# Side-chain swaps in a minibinder for serine O-acetyltransferase

The target is bacterial serine O-acetyltransferase.

Target sequence: MLWLLSTLYGIQIHRKTKIGAGLKLNHGTCIIINGTAILGKNVTLHQFTTIGSWKNKAAIIGDNVIIGPRCSIVENVKIGNDVIIGAGSVVVNDLVDGSTAVGNPARVIKIYNKRI

Starting binder: SNMMERVNAKNKEEMEKWIKKKMAELAKSPKISKEELEELYQIFQEMVEKEDYNFYFIAPMPQ

Predicted structure:
């Protein structure tokens, strides 16, 4: 059924997870990554972190992102490059490049422009 | 060392079967506590409620 619809409208409906090179798994037990998530290069994940979806759309995550343990990224959000997400955070909003965010809900506590 | 497993269950029955098998496998691991197993089971049950059947799962290698 989905294949027929995508052929008729010239739209290919498929789900894939694209994970960039250099993925690091620190204490990497019990990590869950929804199949529609897009992760950039050099992402670091820690234990018990979930990158989930909302209505079958998961986050798009940039390069050089560090996600602490027991984080939940369960919305269709954009997470910029060089972001640090502190342990136990629940991310429900977009995070701009260079952000350090913590808490439930996650709030940005620092921004730096290391790449400028 | 860790294993990354792609899961793409087509329905609730397939997902629950995978969960049961995975929980039994992880229960044998010395790297995962009983409390962590219970936490993981609750996460999987929330995924069943959301019909979230397409994901990567990363865990320690069975010992």
């Amino acid at each position: 059924m989905l294949w027929l619809l995508s052929t008729l409208y010239g739209i290919q409906i498929h789900r894939k997870t694209k994970i960039g090179a250099g993925l690091k798994l620190n204490h990497g037990t019990c990590i869950i990554i929804n199949g529609t998530a897009i992760l950039g290069k050099n992402v670091t994940l820690h234990q018990f972190t979930t990158i989930g979806s909302w209505k079958n759309k998961a986050a798009i995550i940039g390069d050089n992102v560090i996600i602490g343990p027991r984080c939940s990224i369960v919305e269709n959000v954009k997470i910029g490059n060089d972001v640090i997400i502190g342990a136990g955070s629940v991310v429900v909003n977009d995070l701009v490049d260079g952000s350090t965010a913590v808490g439930n809900p996650a709030r940005v506590i620092k921004i730096y422009n290391k790449r400028i | 060392s860790n294993m990354m497993e792609r899961v793409n269950a087509k329905n609730k029955e397939e997902m629950e079967k995978w969960i049961k098998k995975k929980m039994a496998e992880l229960a044998k691991s010395p790297k995962i506590s009983k409390e962590e197993l219970e936490e993981l089971y609750q996460i999987f049950q929330e995924m069943v409620e959301k019909e979230d059947y397409n994901f990567y799962f990363i865990a320690p290698m069975p010992q």

All structures and binding outcomes here come from computation, not measurement.

## Round 1: E36Q + F55Q

The starting binder is the first template. Its E36, in helix 2, rests against target F48, and its F55, in strand 2, against target I32. The E36Q + F55Q variant is predicted to bind far worse, and the template stays. Both glutamines keep those partners, and Q55 adds a hydrogen bond to the backbone of target N34. A polar amide may cover I32 less well than an aromatic ring, although either swap could be responsible.

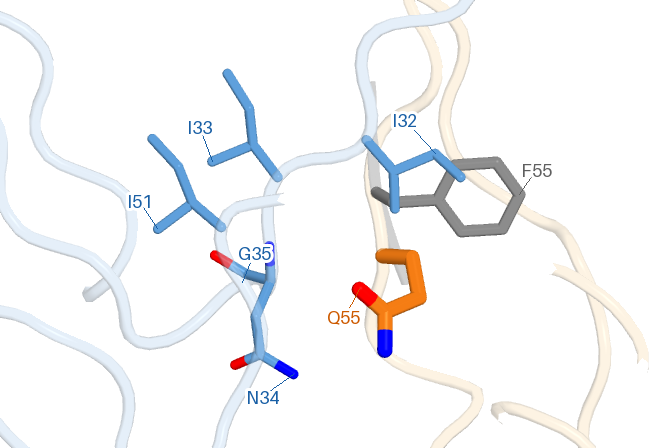
F55Q near target I32 and N34, with the old side chain gray, the new one orange and target residues blue. The close-ups each come from a single predicted structure, whose polar contacts are dashed; some don't hold up in repeat predictions, and the text doesn't count them.

## Round 2: S29H + E36D

Binder S29 lies in a loop with no lasting target contact, while E36 touches target F48. Once these swaps are made, the binder is expected to grip more tightly, and it becomes the template. H29 also finds no steady partner, but D36 keeps F48 and forms a salt bridge with target R70. The shorter side chain may fit this site better, though its effect is not separated from that of H29.

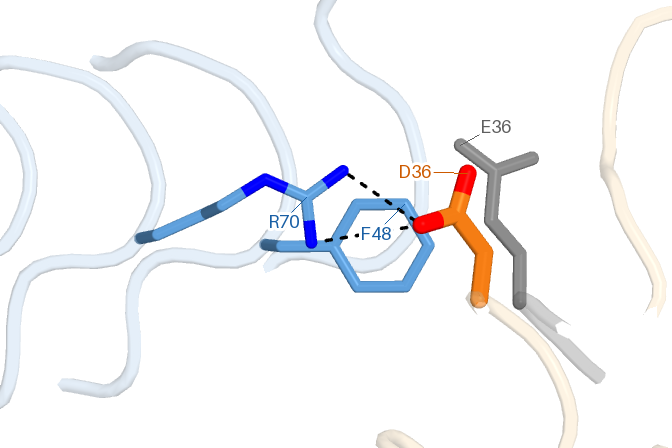
E36D beside target F48 and R70.

## Round 3: I32T + D52T

Both positions lie in binder loops: I32 grazes target T29 and C30, and D52 hydrogen-bonds to target N34. The predicted effect is to weaken binding greatly, so neither swap is kept. T32 has no stable contact, and T52 only brushes N34. Losing the aspartate's hydrogen bond is a plausible cause, as is losing the isoleucine's nonpolar bulk.

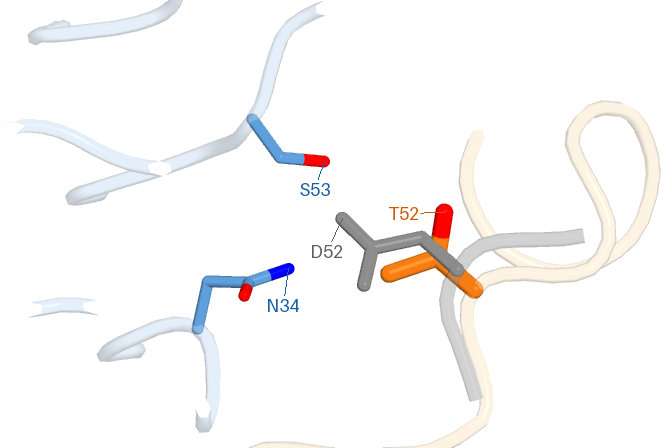
D52T beside target N34 and S53.

## Round 4: D52T + F57K

Binder D52 bonds to target N34, and F57, in strand 2, covers target C30 and I32. If both swaps are applied, predicted binding falls sharply, and the template stands. The variant cannot be placed reliably on the target, so its contacts are unknown. A charge on a nonpolar patch is probably costly, but D52T may also contribute.

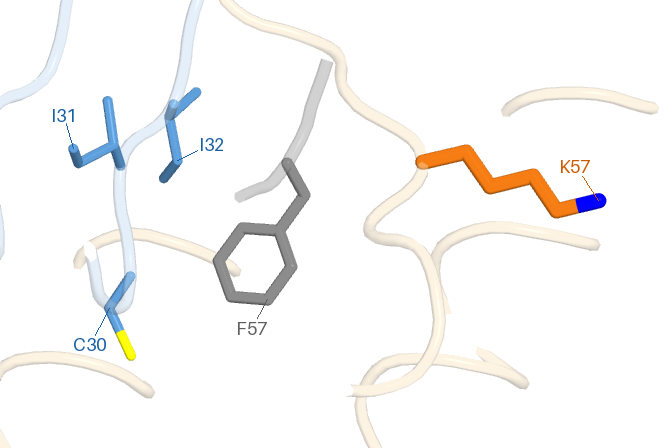
F57K overlaid on the template's pose, near target C30, I31 and I32.

## Round 5: Y56D + F57I

In binder strand 2, Y56 packs against target I33 and pairs with its backbone, while F57 covers target C30 and I32. This variant is predicted to bind about the same and is not carried forward. D56 keeps the backbone pairing and gains a hydrogen bond to target T17, and I57 still touches I32. Binder D52 and N54 also gain hydrogen bonds, so new polar contacts may offset the lost packing.

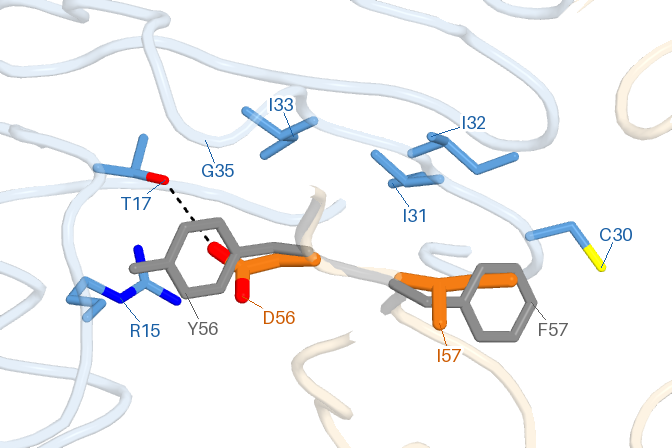
Y56D + F57I near target T17, C30, I32 and I33.

## Round 6: F44Q + F57V

Binder F44, in helix 2, and F57 both press on target I32, with F57 also reaching C30. With these swaps, the modelled grip is far looser than the template's, and both are dropped. No dependable bound arrangement emerges. Making one ring polar and shrinking the other probably strips too much nonpolar cover from I32.

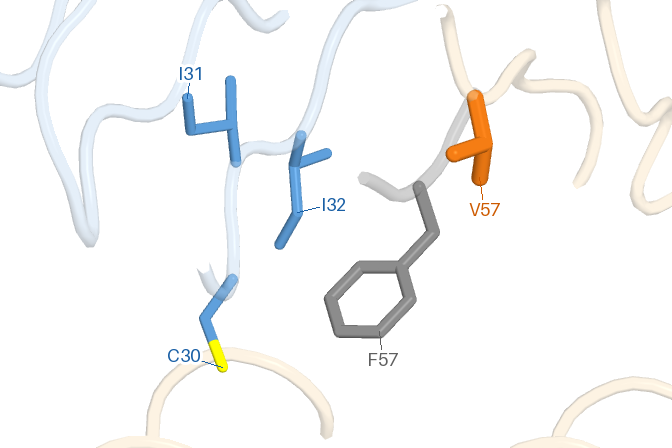
F57V overlaid on the template's pose, near target C30, I31 and I32.

## Round 7: N2L

Binder N2, in strand 1, makes only glancing contact with target G28. N2L is computed to weaken binding, so asparagine stays. Leucine does pack against G28, which shows that closer contact need not help. The position may prefer a polar side chain.

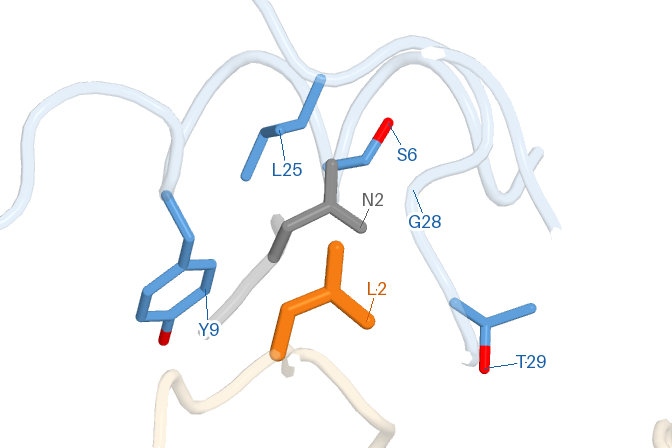
N2L near target L25, G28 and T29.

## Round 8: N2M + D36E

Binder N2 skims target G28, and D36 touches target F48 while pairing with R70. If N2M + D36E is applied, predicted binding goes down, leaving the template unchanged. M2 packs against G28, and E36 keeps F48 but loses the salt bridge. Both may cost something, since one echoes the leucine of round 7 and the other undoes part of round 2.

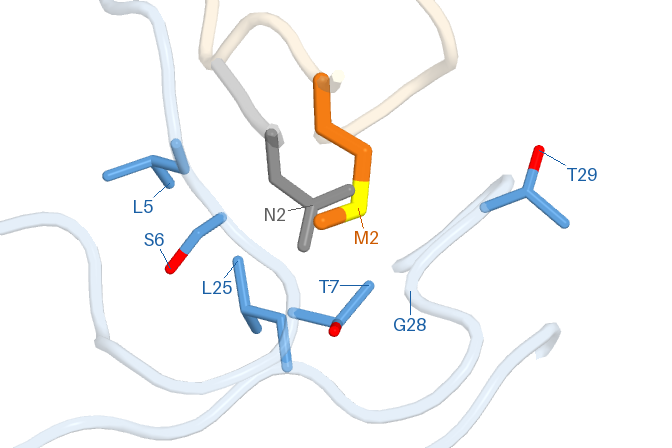
N2M near target L25, G28 and T29.

## Round 9: E39D

Binder E39, in helix 2, forms a salt bridge with target R70. For the E39D variant, predicted binding is essentially no different, and the template keeps glutamate. D39 makes the same bridge, suggesting that charge matters more than length here.

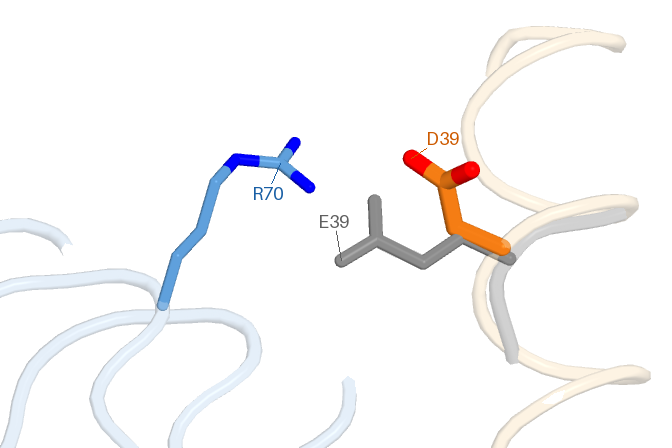
E39D beside target R70.

## Round 10: L26V + K50I

Binder L26, in helix 1, lightly touches target C30, and K50, in helix 2, lightly touches target S53. Once both are swapped, the binder is expected to hold more loosely, so the pair is set aside. V26 and I50 make the same faint contacts, which leaves the decline unexplained.

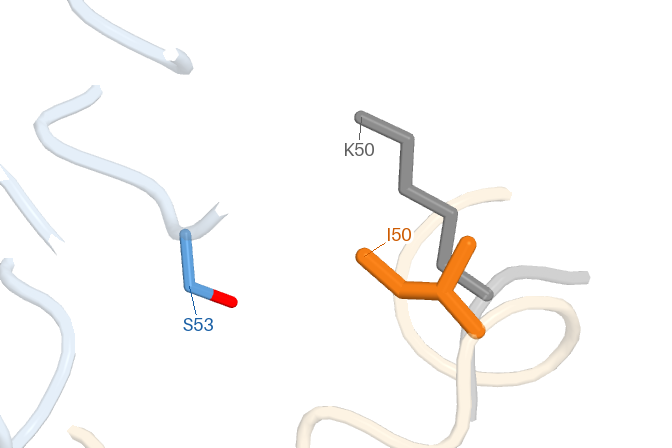
K50I beside target S53.

## Round 11: E39K + L40F

In binder helix 2, E39 pairs with target R70 and L40 rests on target C30. Together the swaps weaken predicted binding and are not kept. F40 spreads onto target I32 and F48 as well, but K39 puts a positive charge near R70. Repulsion may outweigh the added packing, although the larger ring is not tested alone.

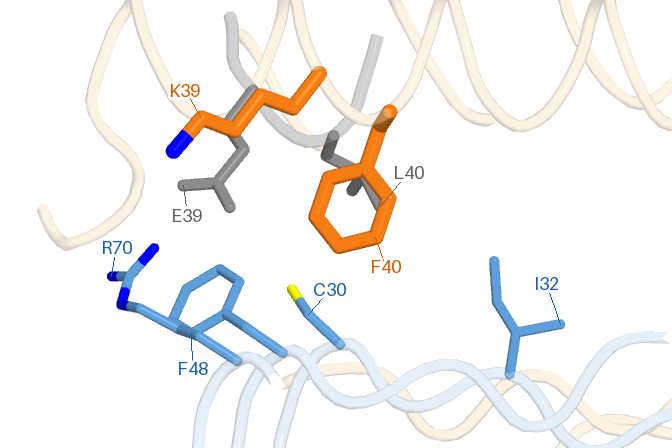
E39K + L40F near target C30, I32, F48 and R70.

## Round 12: K50R

Binder K50 only just reaches target S53. If K50R is applied, predicted binding goes up, and the variant becomes the template. R50 hydrogen-bonds to the S53 backbone and lies against target V74. Nearby, binder D52 gains contacts with target G52 and the S53 backbone. Since the charge is unchanged, the benefit likely comes from arginine's reach and its broad, hydrogen-donating tip.

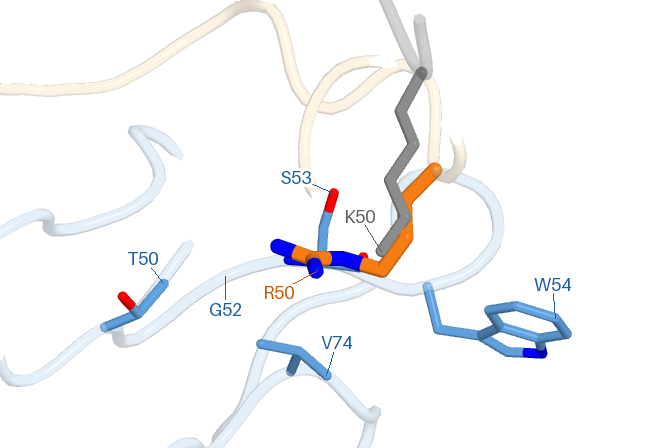
K50R near target G52, S53, W54 and V74.

## Round 13: M47E + R50E

Binder M47, in helix 2, sits on target I32, and R50 engages target S53 and V74. This variant is predicted to bind far worse and is discarded. E47 still meets I32, but E50 has no steady partner, and binder D52 loses its hold on target N34, G52 and S53. The added acids may repel D52, and a carboxylate is a poor match for nonpolar I32.

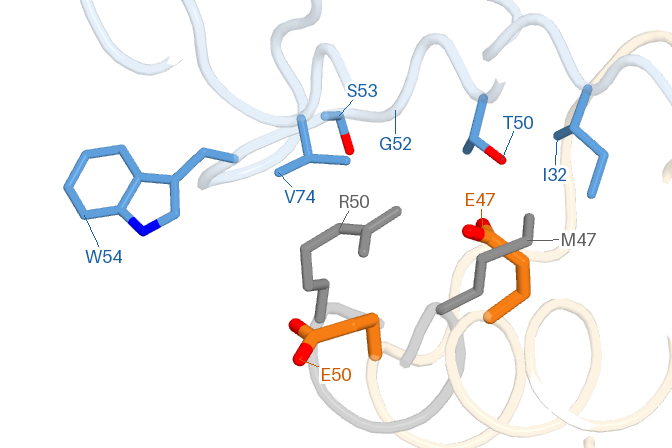
M47E + R50E near target I32, S53 and V74.

## Round 14: D36N + A59G

Binder D36 contacts target F48 and R70, while A59, in strand 2, grazes target G28, T29 and C30. With both swaps made, the computed grip is tighter, giving a new template. N36 keeps F48 without the salt bridge, G59 grazes only T29 and C30, and binder P60 stops packing on T29. These losses do not explain the gain, but they suggest that the salt bridge at position 36 is dispensable.

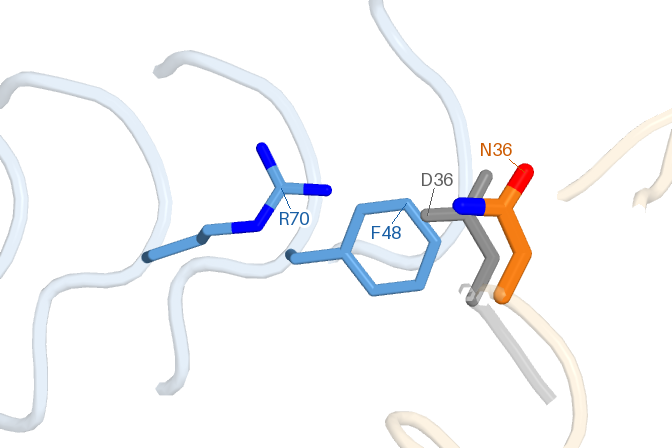
D36N beside target F48 and R70.

## Round 15: R50I + D52Y

Binder R50 now touches target S53, W54 and V74, and D52 hydrogen-bonds to target N34 and S53. The swaps are predicted to weaken binding severely, so the template holds. The model settles on no trustworthy placement. Two largely nonpolar side chains probably cannot sustain the hydrogen bonds around S53.

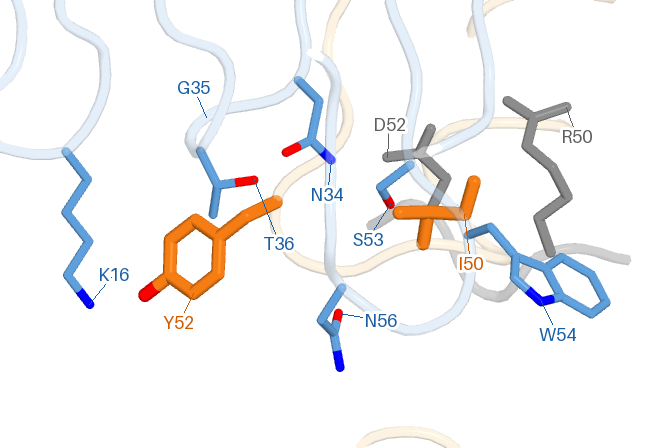
R50I + D52Y overlaid on the template's pose, near target N34, S53 and W54.

## Round 16: D52E

Binder D52 links target N34 and S53 and nestles against G52. If it is lengthened to glutamate, predicted binding drops, so aspartate stays. E52 still bonds to S53 but loses N34 and G52, and binder R50 loses its bond to the S53 backbone. A new bond from binder N36 to target R70 apparently does not compensate. The extra methylene seems to disturb a closely fitted network.

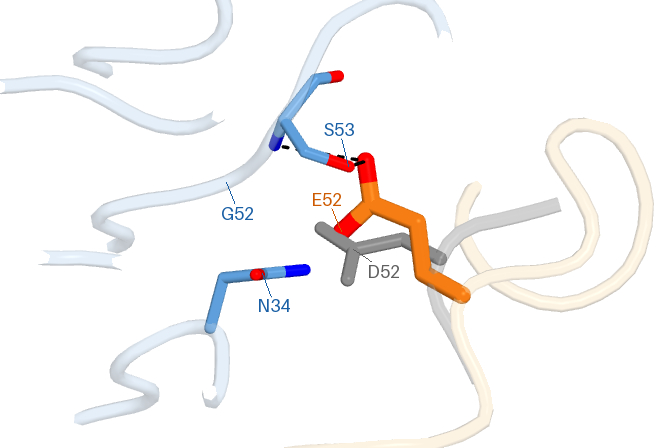
D52E beside target N34, G52 and S53.

## Round 17: N36V + Y56S

Binder N36 touches target F48, while Y56 packs against and hydrogen-bonds to target H14. The variant is predicted to bind worse and is not adopted. V36 keeps F48, and S56 keeps its backbone pairing with target I33 but loses H14. That loss may matter, yet round 5 tolerated replacing the ring when other bonds formed, and valine may share the cost.

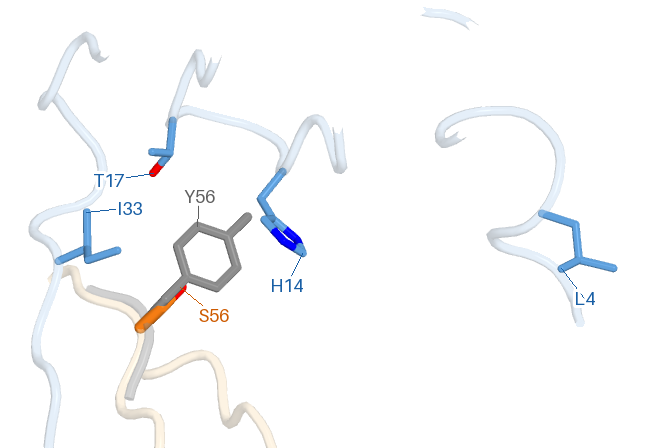
Y56S near target H14, T17 and I33.

## What the target wants from a binder

The best design is the round 14 template, which carries S29H + E36N + K50R + A59G relative to the start. It is predicted to bind far better than the starting binder, with a confidently modelled interface.

Final binder: SNMMERVNAKNKEEMEKWIKKKMAELAKHPKISKENLEELYQIFQEMVEREDYNFYFIGPMPQ

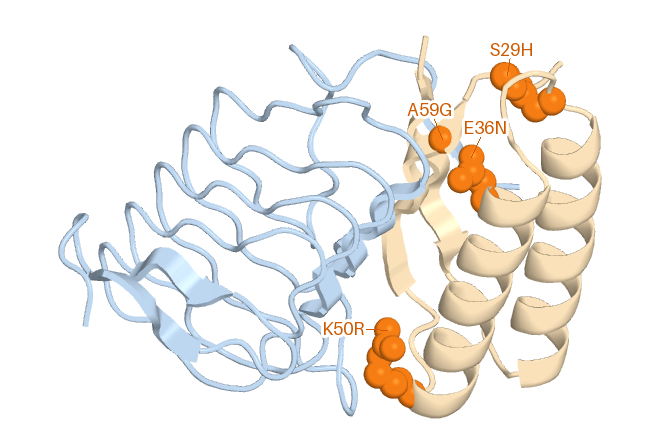
The final complex, with the target pale blue, the binder pale orange and side chains that differ from the start as orange spheres.

The predictions favor a binder strand whose backbone, at N54, Y56 and I58, pairs with the target between C30 and G35. Alongside it, nonpolar binder residues L40, F44, M47, F55 and F57 cover target C30 and I32. Every variant that puts a polar or charged residue into this group fares far worse, although each carries a second swap.

Around that core, the predictions favor arginine at binder position 50 and aspartate at 52 to engage target S53 and N34, and either acid at 39 to face target R70. A short polar residue at 36 appears to suit target F48, though it is only tested in paired swaps. They disfavor a positive charge near R70, greasy replacements for binder N2, and any of the tested replacements for binder D52, even one that keeps its charge.